# Fitting a nanobody to a helical surface lined with arginines

How do you grip a patch of small, mostly nonpolar side chains surrounded by long, positively charged arginines? That is the problem posed by this largely helical site on a putative bacterial pterin-4-alpha-carbinolamine dehydratase. All structures and outcomes here come from prediction rather than measurement.

Target sequence: MRKRPSSRRVTKATPLPEADAARRLSAREARSRLQGLGGWTLKGGGIRKAYEFGDFLAAMRFVNRVASAAERACHHPDIDIRWNRVLLTLTTHDAGGLTSRDFALAGSCDRLAAAIS

Starting nanobody: QVQLQESGGGLVQPGGSLRLSCAASGFTSSDSEQSWVRQAPGEGREWVSTIFAILGLSYYADSVEGRFTIARDNVKNTLYLLMDSLKSDDTAVYYCARSESSSSPSRYQYWGQGTQVTVSS

In silico complex, binder last:
Amino acid sequence: MRKRPSSRRVTKATPLPEADAARRLSAREARSRLQGLGGWTLKGGGIRKAYEFGDFLAAMRFVNRVASAAERACHHPDIDIRWNRVLLTLTTHDAGGLTSRDFALAGSCDRLAAAIS
Amino acid sequence: QVQLQESGGGLVQPGGSLRLSCAASGFTSSDSEQSWVRQAPGEGREWVSTIFAILGLSYYADSVEGRFTIARDNVKNTLYLLMDSLKSDDTAVYYCARSESSSSPSRYQYWGQGTQVTVSS
């Protein structure tokens, strides 16, 4: 008998409280998290990465996919678009710095970028 | 120490369904990226699906979108891959993989041993 997916098993992603995801990370924690990401750097209490694409339309496809993910996550980067280059900056303004959500969204953006040709 | 262990693979007919499980121990990070990756005999590794649990975001390779579902059971600390409408092309060893942001430049630092999925007519 085929087992169908249950809607009740939707991603309740972690047993950890929401507060842990919103906690401001120390500088040491942020540097450690950063080592797990390629091309992201610390800047002014946030993290940032520049992406380069083959042309303007590819860059815009990336930006639109980032926008959709950010809306679903309720967490939004600053986005600077210069032709085929996109600069993303992530921080958690309510925490006054970086949180686990910033690093998770950075990883998500890297996944989205890798899917653009 | 940290460990990932896959289970639930097996032999199934085309059009059939399977649920893979990946039990995790020793992980405490809420921001971990968790993925399924497969490797057919003599082939390179192929990314299948990723969940960013803390964000509630999931992504799928084009070849499996609409057929596979990635999910996480928070109580059991277990990652799942629910596979429907299986095809012979889905035959592979399936690995779960997990990132930790603490020590390494590679995307995934932890891998399970793999579970075999065979789809044959």

Numbering is sequential along each chain, without an antibody scheme. Of the nanobody's three binding loops, CDR2 initially lays Phe52, Ile54, Leu55 and Leu57 across the helices. In CDR1, Asp31 and Glu33 form salt bridges with target Arg33 and Arg111 respectively, while CDR3 hydrogen-bonds to both arginines. Each mutant is made from, and compared with, the best design so far.

## T28F, E33Y and S101N

Once T28F, E33Y and S101N are introduced, the nanobody becomes a weaker predicted binder. Thr28 has no steady partner, but Glu33 pairs with target Arg111 and Ser101 hydrogen-bonds to target Arg33. Disturbing those polar contacts may be costly, though the mutant cannot be placed reliably and the mutations cannot be separated.

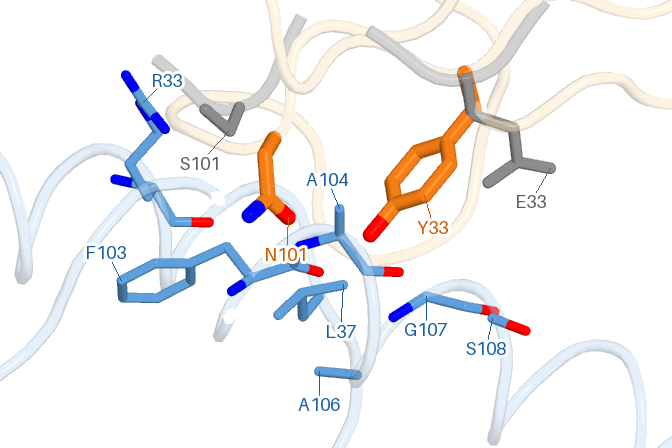
E33Y and S101N overlaid on the starting pose near target Arg33 and Phe103, with old side chains gray, new ones orange and target residues blue. Only one of the repeated predictions is pictured each time, with dashes for its possible hydrogen bonds; the text follows the consensus of the predictions, so the two can differ.

## Y108N

Due to Y108N, the modelled interaction is undermined. Tyr108 in CDR3 hydrogen-bonds to target Arg111, and without it the pose is uncertain. Asparagine can also form hydrogen bonds, but probably lacks the reach.

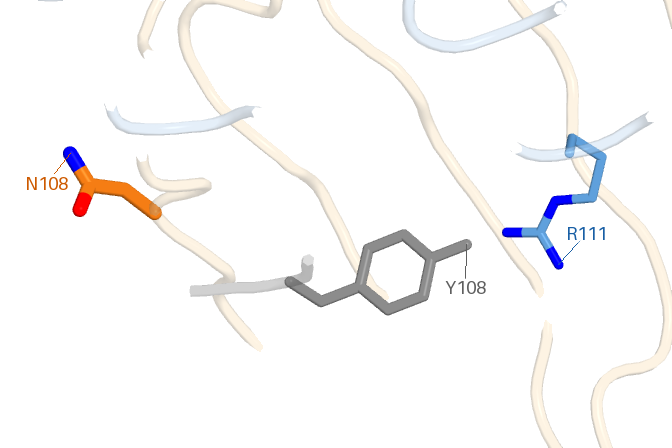
Y108N overlaid on the starting pose beside target Arg111.

## S35H and P105T

Predicted engagement of the target by the S35H/P105T mutant wanes. Binder Ser35 only grazes target Arg111, and Pro105 has no lasting contact. The mutant's placement is unclear, and these sparse contacts do not explain the decline.

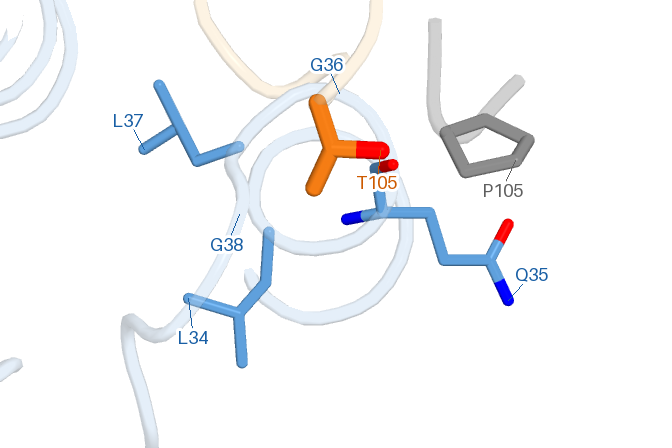
P105T overlaid on the starting pose near target Gln35, Gly36 and Leu37.

## F52H and A53G

With F52H and A53G in place, the nanobody is expected to bind more weakly. Phe52 lies against target Gly107, Ser108 and Arg111, where the small residues let a flat ring approach the helix closely. Ala53 has no steady partner. No dependable pose emerges, perhaps because histidine is more polar or glycine loosens the loop.

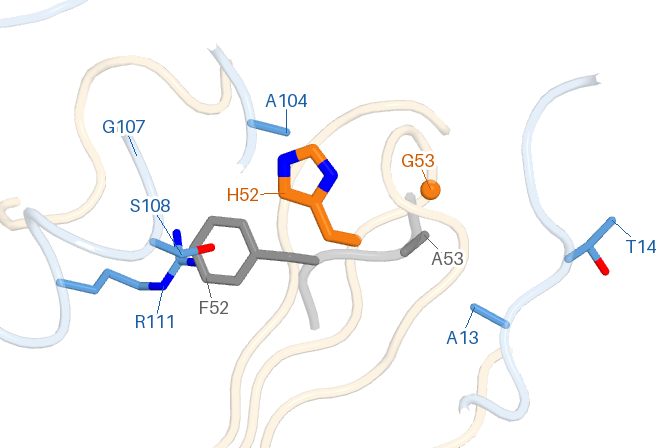
F52H and A53G with target Gly107, Ser108 and Arg111.

## L57W

L57W undermines the predicted interaction. Leu57 in CDR2 rests against target Ala69 and Arg72, whereas the mutant has no convincing placement. Tryptophan is also hydrophobic, so its bulk or shape is the likelier problem.

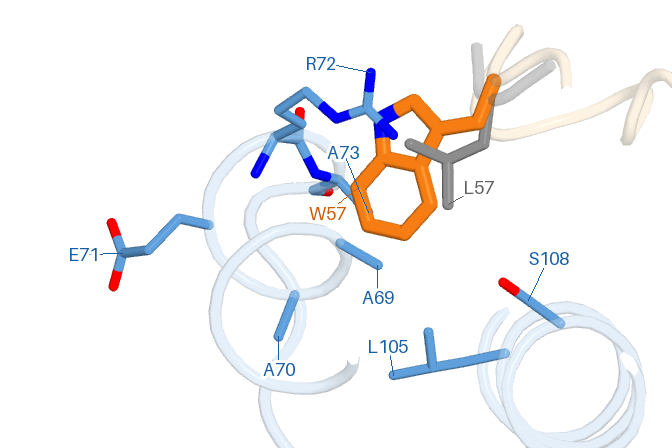
L57W overlaid on the starting pose near target Ala69, Arg72 and Ala73.

## S35G, A53D and S101F

Computed engagement falls for the S35G/A53D/S101F mutant. Binder Ser35 and Ala53 make little contact, while Ser101 offers target Arg33 a hydrogen bond that a phenylalanine side chain cannot. That loss could matter, as could the new charge in CDR2, but the pose is too uncertain to tell.

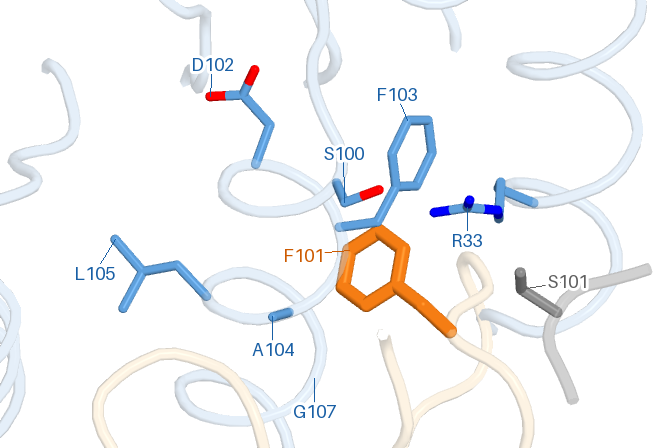
S101F overlaid on the starting pose near target Arg33, Phe103 and Ala104.

## P105N

Once P105N is introduced, predicted binding weakens. Binder Pro105 has no steady hold on the target, so contacts do not explain why the pose becomes doubtful. Proline restricts the backbone and may help shape CDR3.

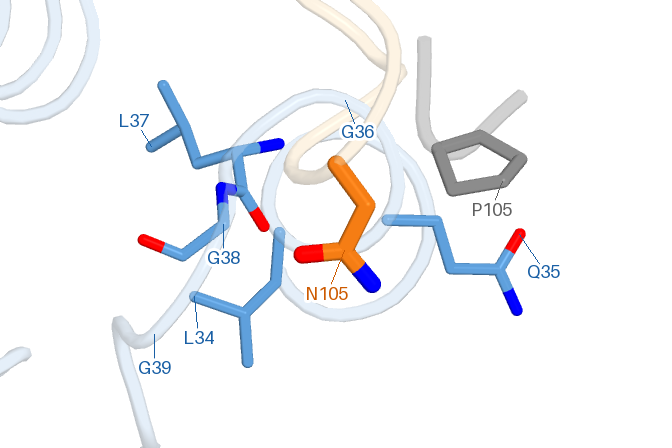
P105N overlaid on the starting pose near target Gly36, Leu37 and Gly38.

## S35P

Due to S35P, the computed interaction suffers. Binder Ser35 merely brushes target Arg111, yet the mutant cannot be positioned with confidence. Proline removes a backbone hydrogen-bond donor, so the damage may lie within the nanobody itself.

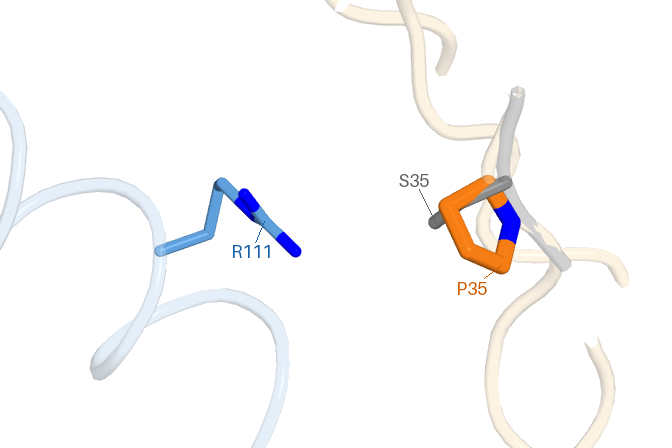
S35P overlaid on the starting pose beside target Arg111.

## I54V and L55K

Engagement by the I54V/L55K mutant is predicted to wane. Ile54 meets target Ala21 and Ser100, while Leu55 nestles among target Ala73, Ala104 and Leu105. Valine shortens one side chain and lysine brings charge to a nonpolar patch. Either could explain why no clear pose remains.

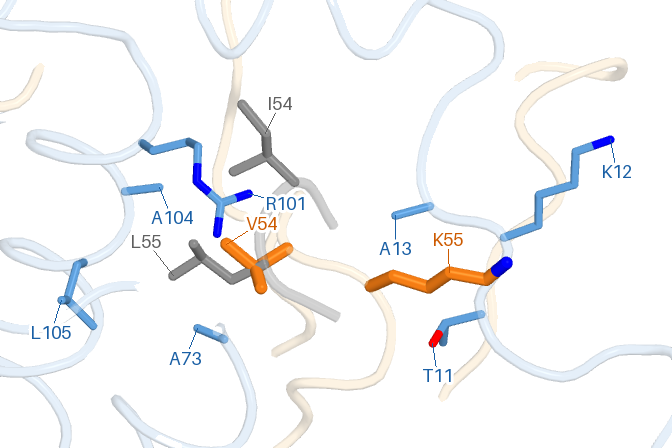
I54V and L55K overlaid on the starting pose near target Ala73, Ala104 and Leu105.

## T28S, L55H and L57F

After T28S, L55H and L57F, the nanobody is a weaker modelled binder. Thr28 has no regular contact, but the two leucines cover a surface that includes target Ala69, Ala73 and Leu105. Rigid rings may fit there less well, although the mutant's placement is unresolved. The starting nanobody remains the best design so far.

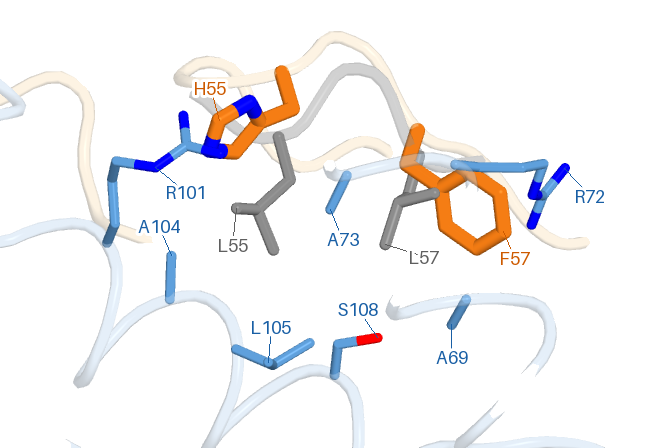
L55H and L57F overlaid on the starting pose near target Ala69, Ala73 and Leu105.

## S58T, S101Y and S102P

Due to S58T, S101Y and S102P, the predicted interaction is reinforced. The pose shifts, and binder residue 101 trades its hydrogen bond with target Arg33 for contact with Gly36, whose lack of a side chain leaves room for a ring.

The other contacts stay faint: binder residue 58 moves from target Thr11 to Arg72, and residue 102 from target Ser32 and Gln35 to Gly36 and Leu37. Proline may stiffen CDR3, but no mutation can be credited alone. All three are carried forward.

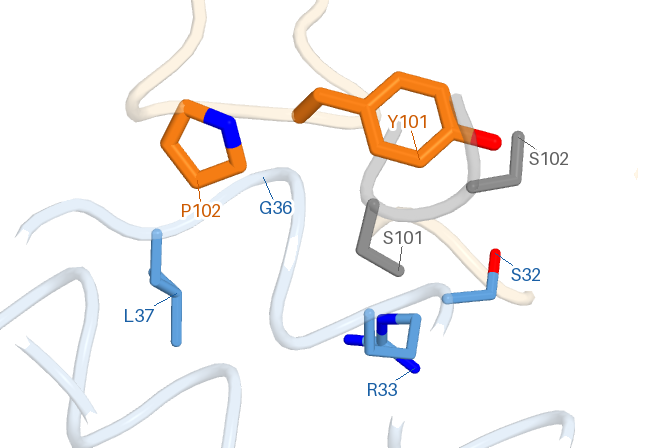
S101Y and S102P with target Ser32, Arg33, Gly36 and Leu37.

## F52S and L55E

Modelled engagement by the F52S/L55E mutant drops sharply. Serine removes the ring covering target Gly107 and Ser108. Glutamate puts a charge where Leu55 meets target Ala73, Arg101, Ala104 and Leu105. No reliable pose survives, suggesting that the nearby arginine cannot make up for lost hydrophobic contact.

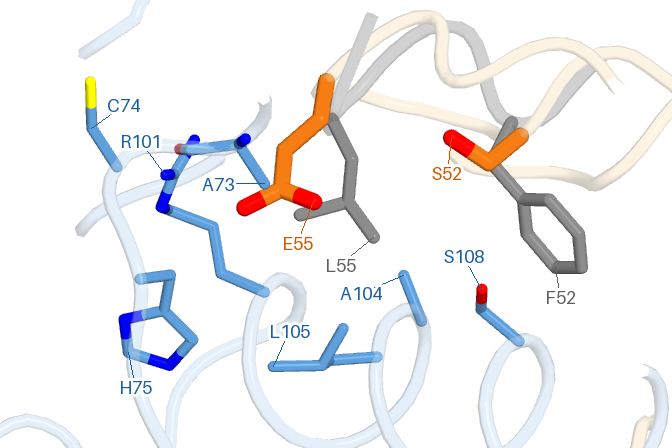
F52S and L55E overlaid on the earlier pose near target Ala73, Leu105 and Ser108.

## R107S

Once R107S is introduced, the nanobody becomes a far tighter predicted binder. Binder Arg107 sits close to target Arg111, so neutral serine, which has no steady contact itself, probably relieves repulsion between the positive charges.

The pose shifts again. Binder Pro102 settles against target Phe103 and Ala104, and binder Ser103 against target Gly36. Tyr101 leaves that glycine, and binder Tyr59 loses its hydrogen bond to target Ser108. R107S is kept.

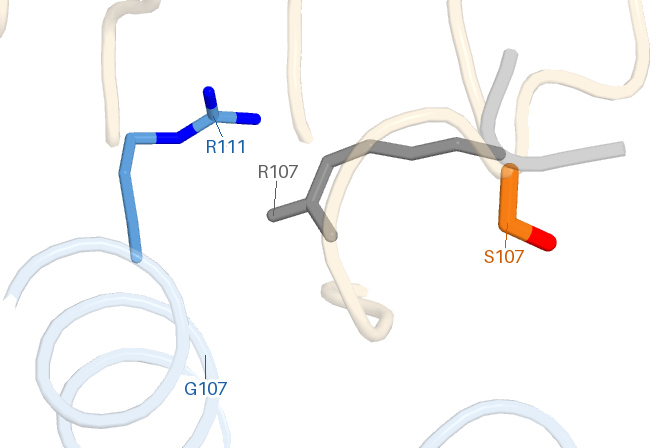
R107S with target Gly107 and Arg111.

## F52M and L55T

Together, F52M and L55T severely undermine the computed interaction. Methionine replaces the flat ring over target Gly107 and Ser108 with a flexible chain. Threonine is shorter and more polar than the leucine beside target Ala104 and Leu105. The pose becomes uncertain, plausibly because one or both surfaces are poorly covered.

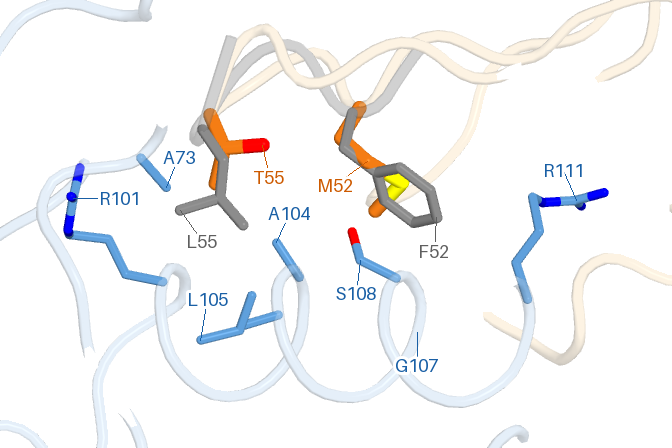
F52M and L55T overlaid on the earlier pose near target Ala104, Leu105, Gly107 and Ser108.

## L57Y

Predicted engagement by the L57Y mutant wanes steeply. Binder Leu57 now touches target Ala69, Arg72 and Ala73, and tyrosine leaves no trustworthy pose. Alongside L57W, this suggests that the spot suits a branched aliphatic side chain better than a large aromatic one.

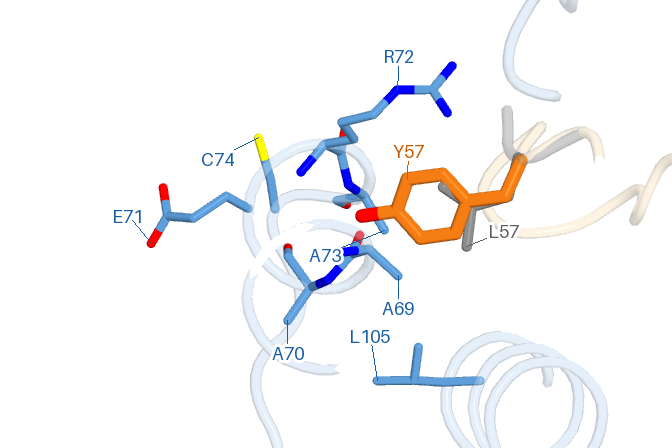
L57Y overlaid on the earlier pose near target Ala69, Arg72 and Ala73.

## L55W

With L55W, the nanobody is expected to bind far more weakly. Leu55 fits among target Ala73, Arg101, Ala104 and Leu105, while the mutant has no settled placement. Tryptophan is probably too large, and this single change suggests that hydrophobicity alone is not enough here.

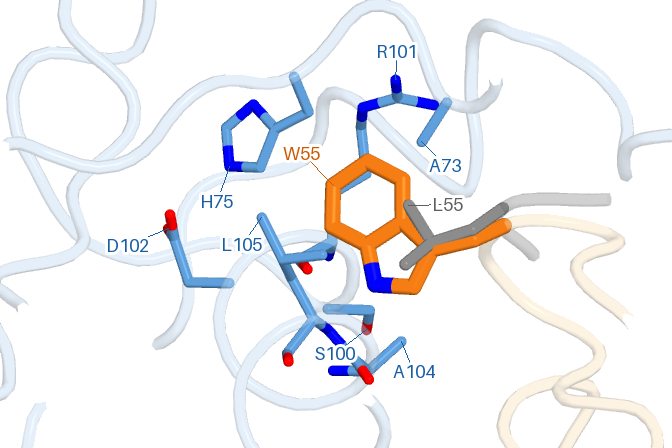
L55W overlaid on the earlier pose near target Ala73, Arg101, Ala104 and Leu105.

## A53P and S106G

Due to A53P and S106G, the modelled interaction is reinforced. Binder Ala53 by now touches target Leu16 and shares a backbone hydrogen bond with it, and Pro53 keeps neither contact. Binder residue 106 only skims target Arg111, before and after.

Elsewhere, Tyr59 regains its hydrogen bond to target Ser108, but Glu33 loses its salt bridge with target Arg111 and Ile51 leaves target Ala13. These contacts do not readily explain the gain, which may come from loop shape. Both mutations join the best design so far.

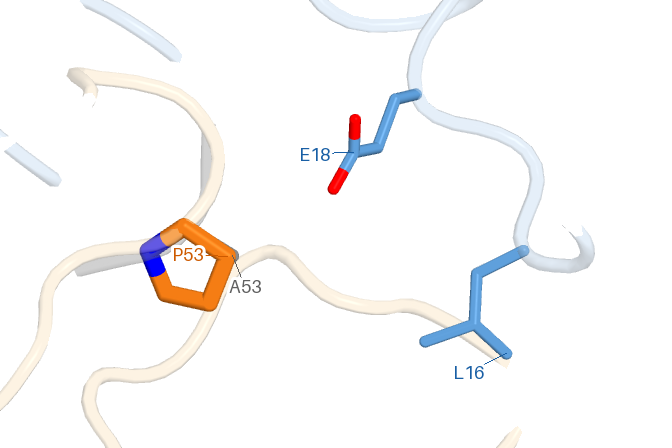
A53P with target Leu16 and Glu18.

## Y101H and P102E

Predicted engagement by the Y101H/P102E mutant persists about unchanged. His101 keeps tyrosine's contact with target Arg33 and adds a hydrogen bond, while Glu102, like proline, lies against target Phe103 and Ala104.

Binder Glu33 recovers its salt bridge with target Arg111, but Asp31 loses its bonds to target Arg33 and Ser100, and Ser103 leaves target Gly36. Gains and losses appear to cancel, and the pair is not kept.

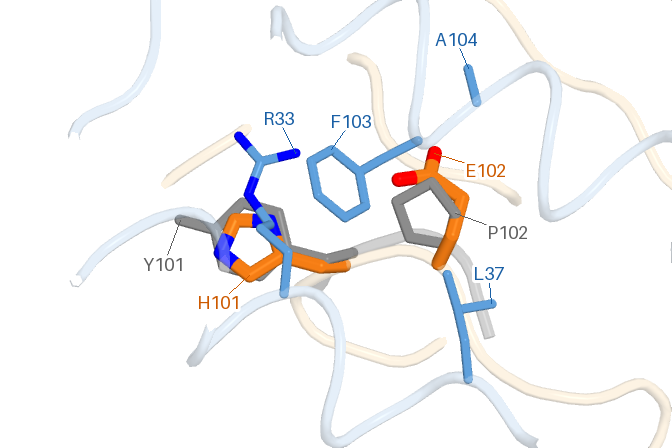
Y101H and P102E with target Arg33, Phe103 and Ala104.

## D31K and Y101Q

Once D31K and Y101Q are introduced, predicted binding becomes far weaker. Both original residues meet target Arg33: Tyr101 leans on it, and Asp31 forms a salt bridge while also hydrogen-bonding to target Ser100. Lysine would likely repel the arginine, but the pose is unreliable and losing the ring may contribute too.

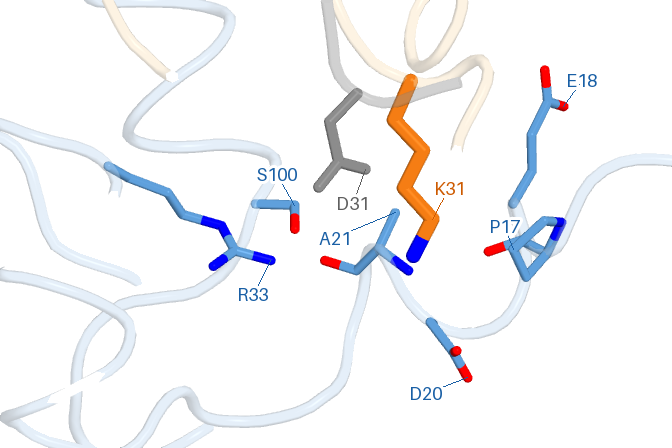
D31K overlaid on the earlier pose near target Glu18, Arg33 and Ser100.

## The design with A53P, S58T, S101Y, S102P, S106G and R107S

The best design overall carries these six mutations. Its interface is confidently modelled, and it is predicted to bind far better than the starting nanobody.

Final sequence: QVQLQESGGGLVQPGGSLRLSCAASGFTSSDSEQSWVRQAPGEGREWVSTIFPILGLTYYADSVEGRFTIARDNVKNTLYLLMDSLKSDDTAVYYCARSEYPSSPGSYQYWGQGTQVTVSS

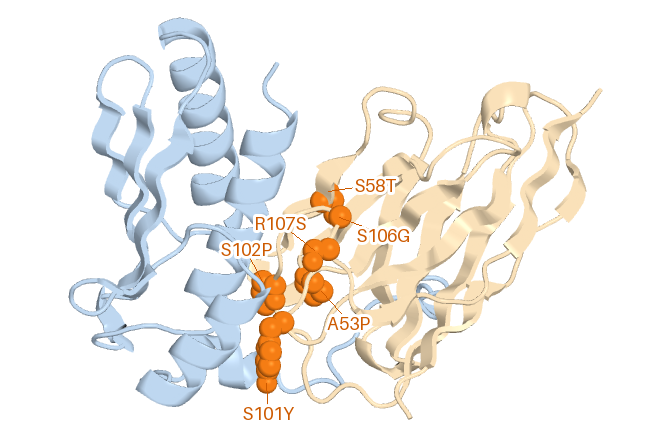
The final complex, with the target pale blue, the binder pale orange and side chains that differ from the start as orange spheres.

## What this target wants from a binder

The predictions favor a closely fitted, hydrophobic CDR2: Phe52 over target Gly107 and Ser108, with Ile54, Leu55 and Leu57 against the alanine-rich helical surface. Single mutations argue against large aromatics at binder positions 55 and 57. The case for keeping Phe52 and Ile54, and for avoiding polar residues at 55, rests on combined mutations.

Around that core, the models favor acidic or hydrogen-bonding partners for the arginines. Binder Asp31 pairs with target Arg33, and binder Thr50 and Tyr108 bond to target Arg111, although the Glu33 salt bridge appears dispensable. Avoid positive charge near these arginines, most clearly at binder position 107, where small, neutral serine is strongly preferred.

In CDR3, the favored design sets Tyr101 against target Arg33, Pro102 against target Phe103 and Ala104, and Pro105 against target Asp110 and Arg111. The predictions tolerate histidine and glutamate together at 101 and 102, but favor keeping proline at 105 and the long reach of tyrosine at 108.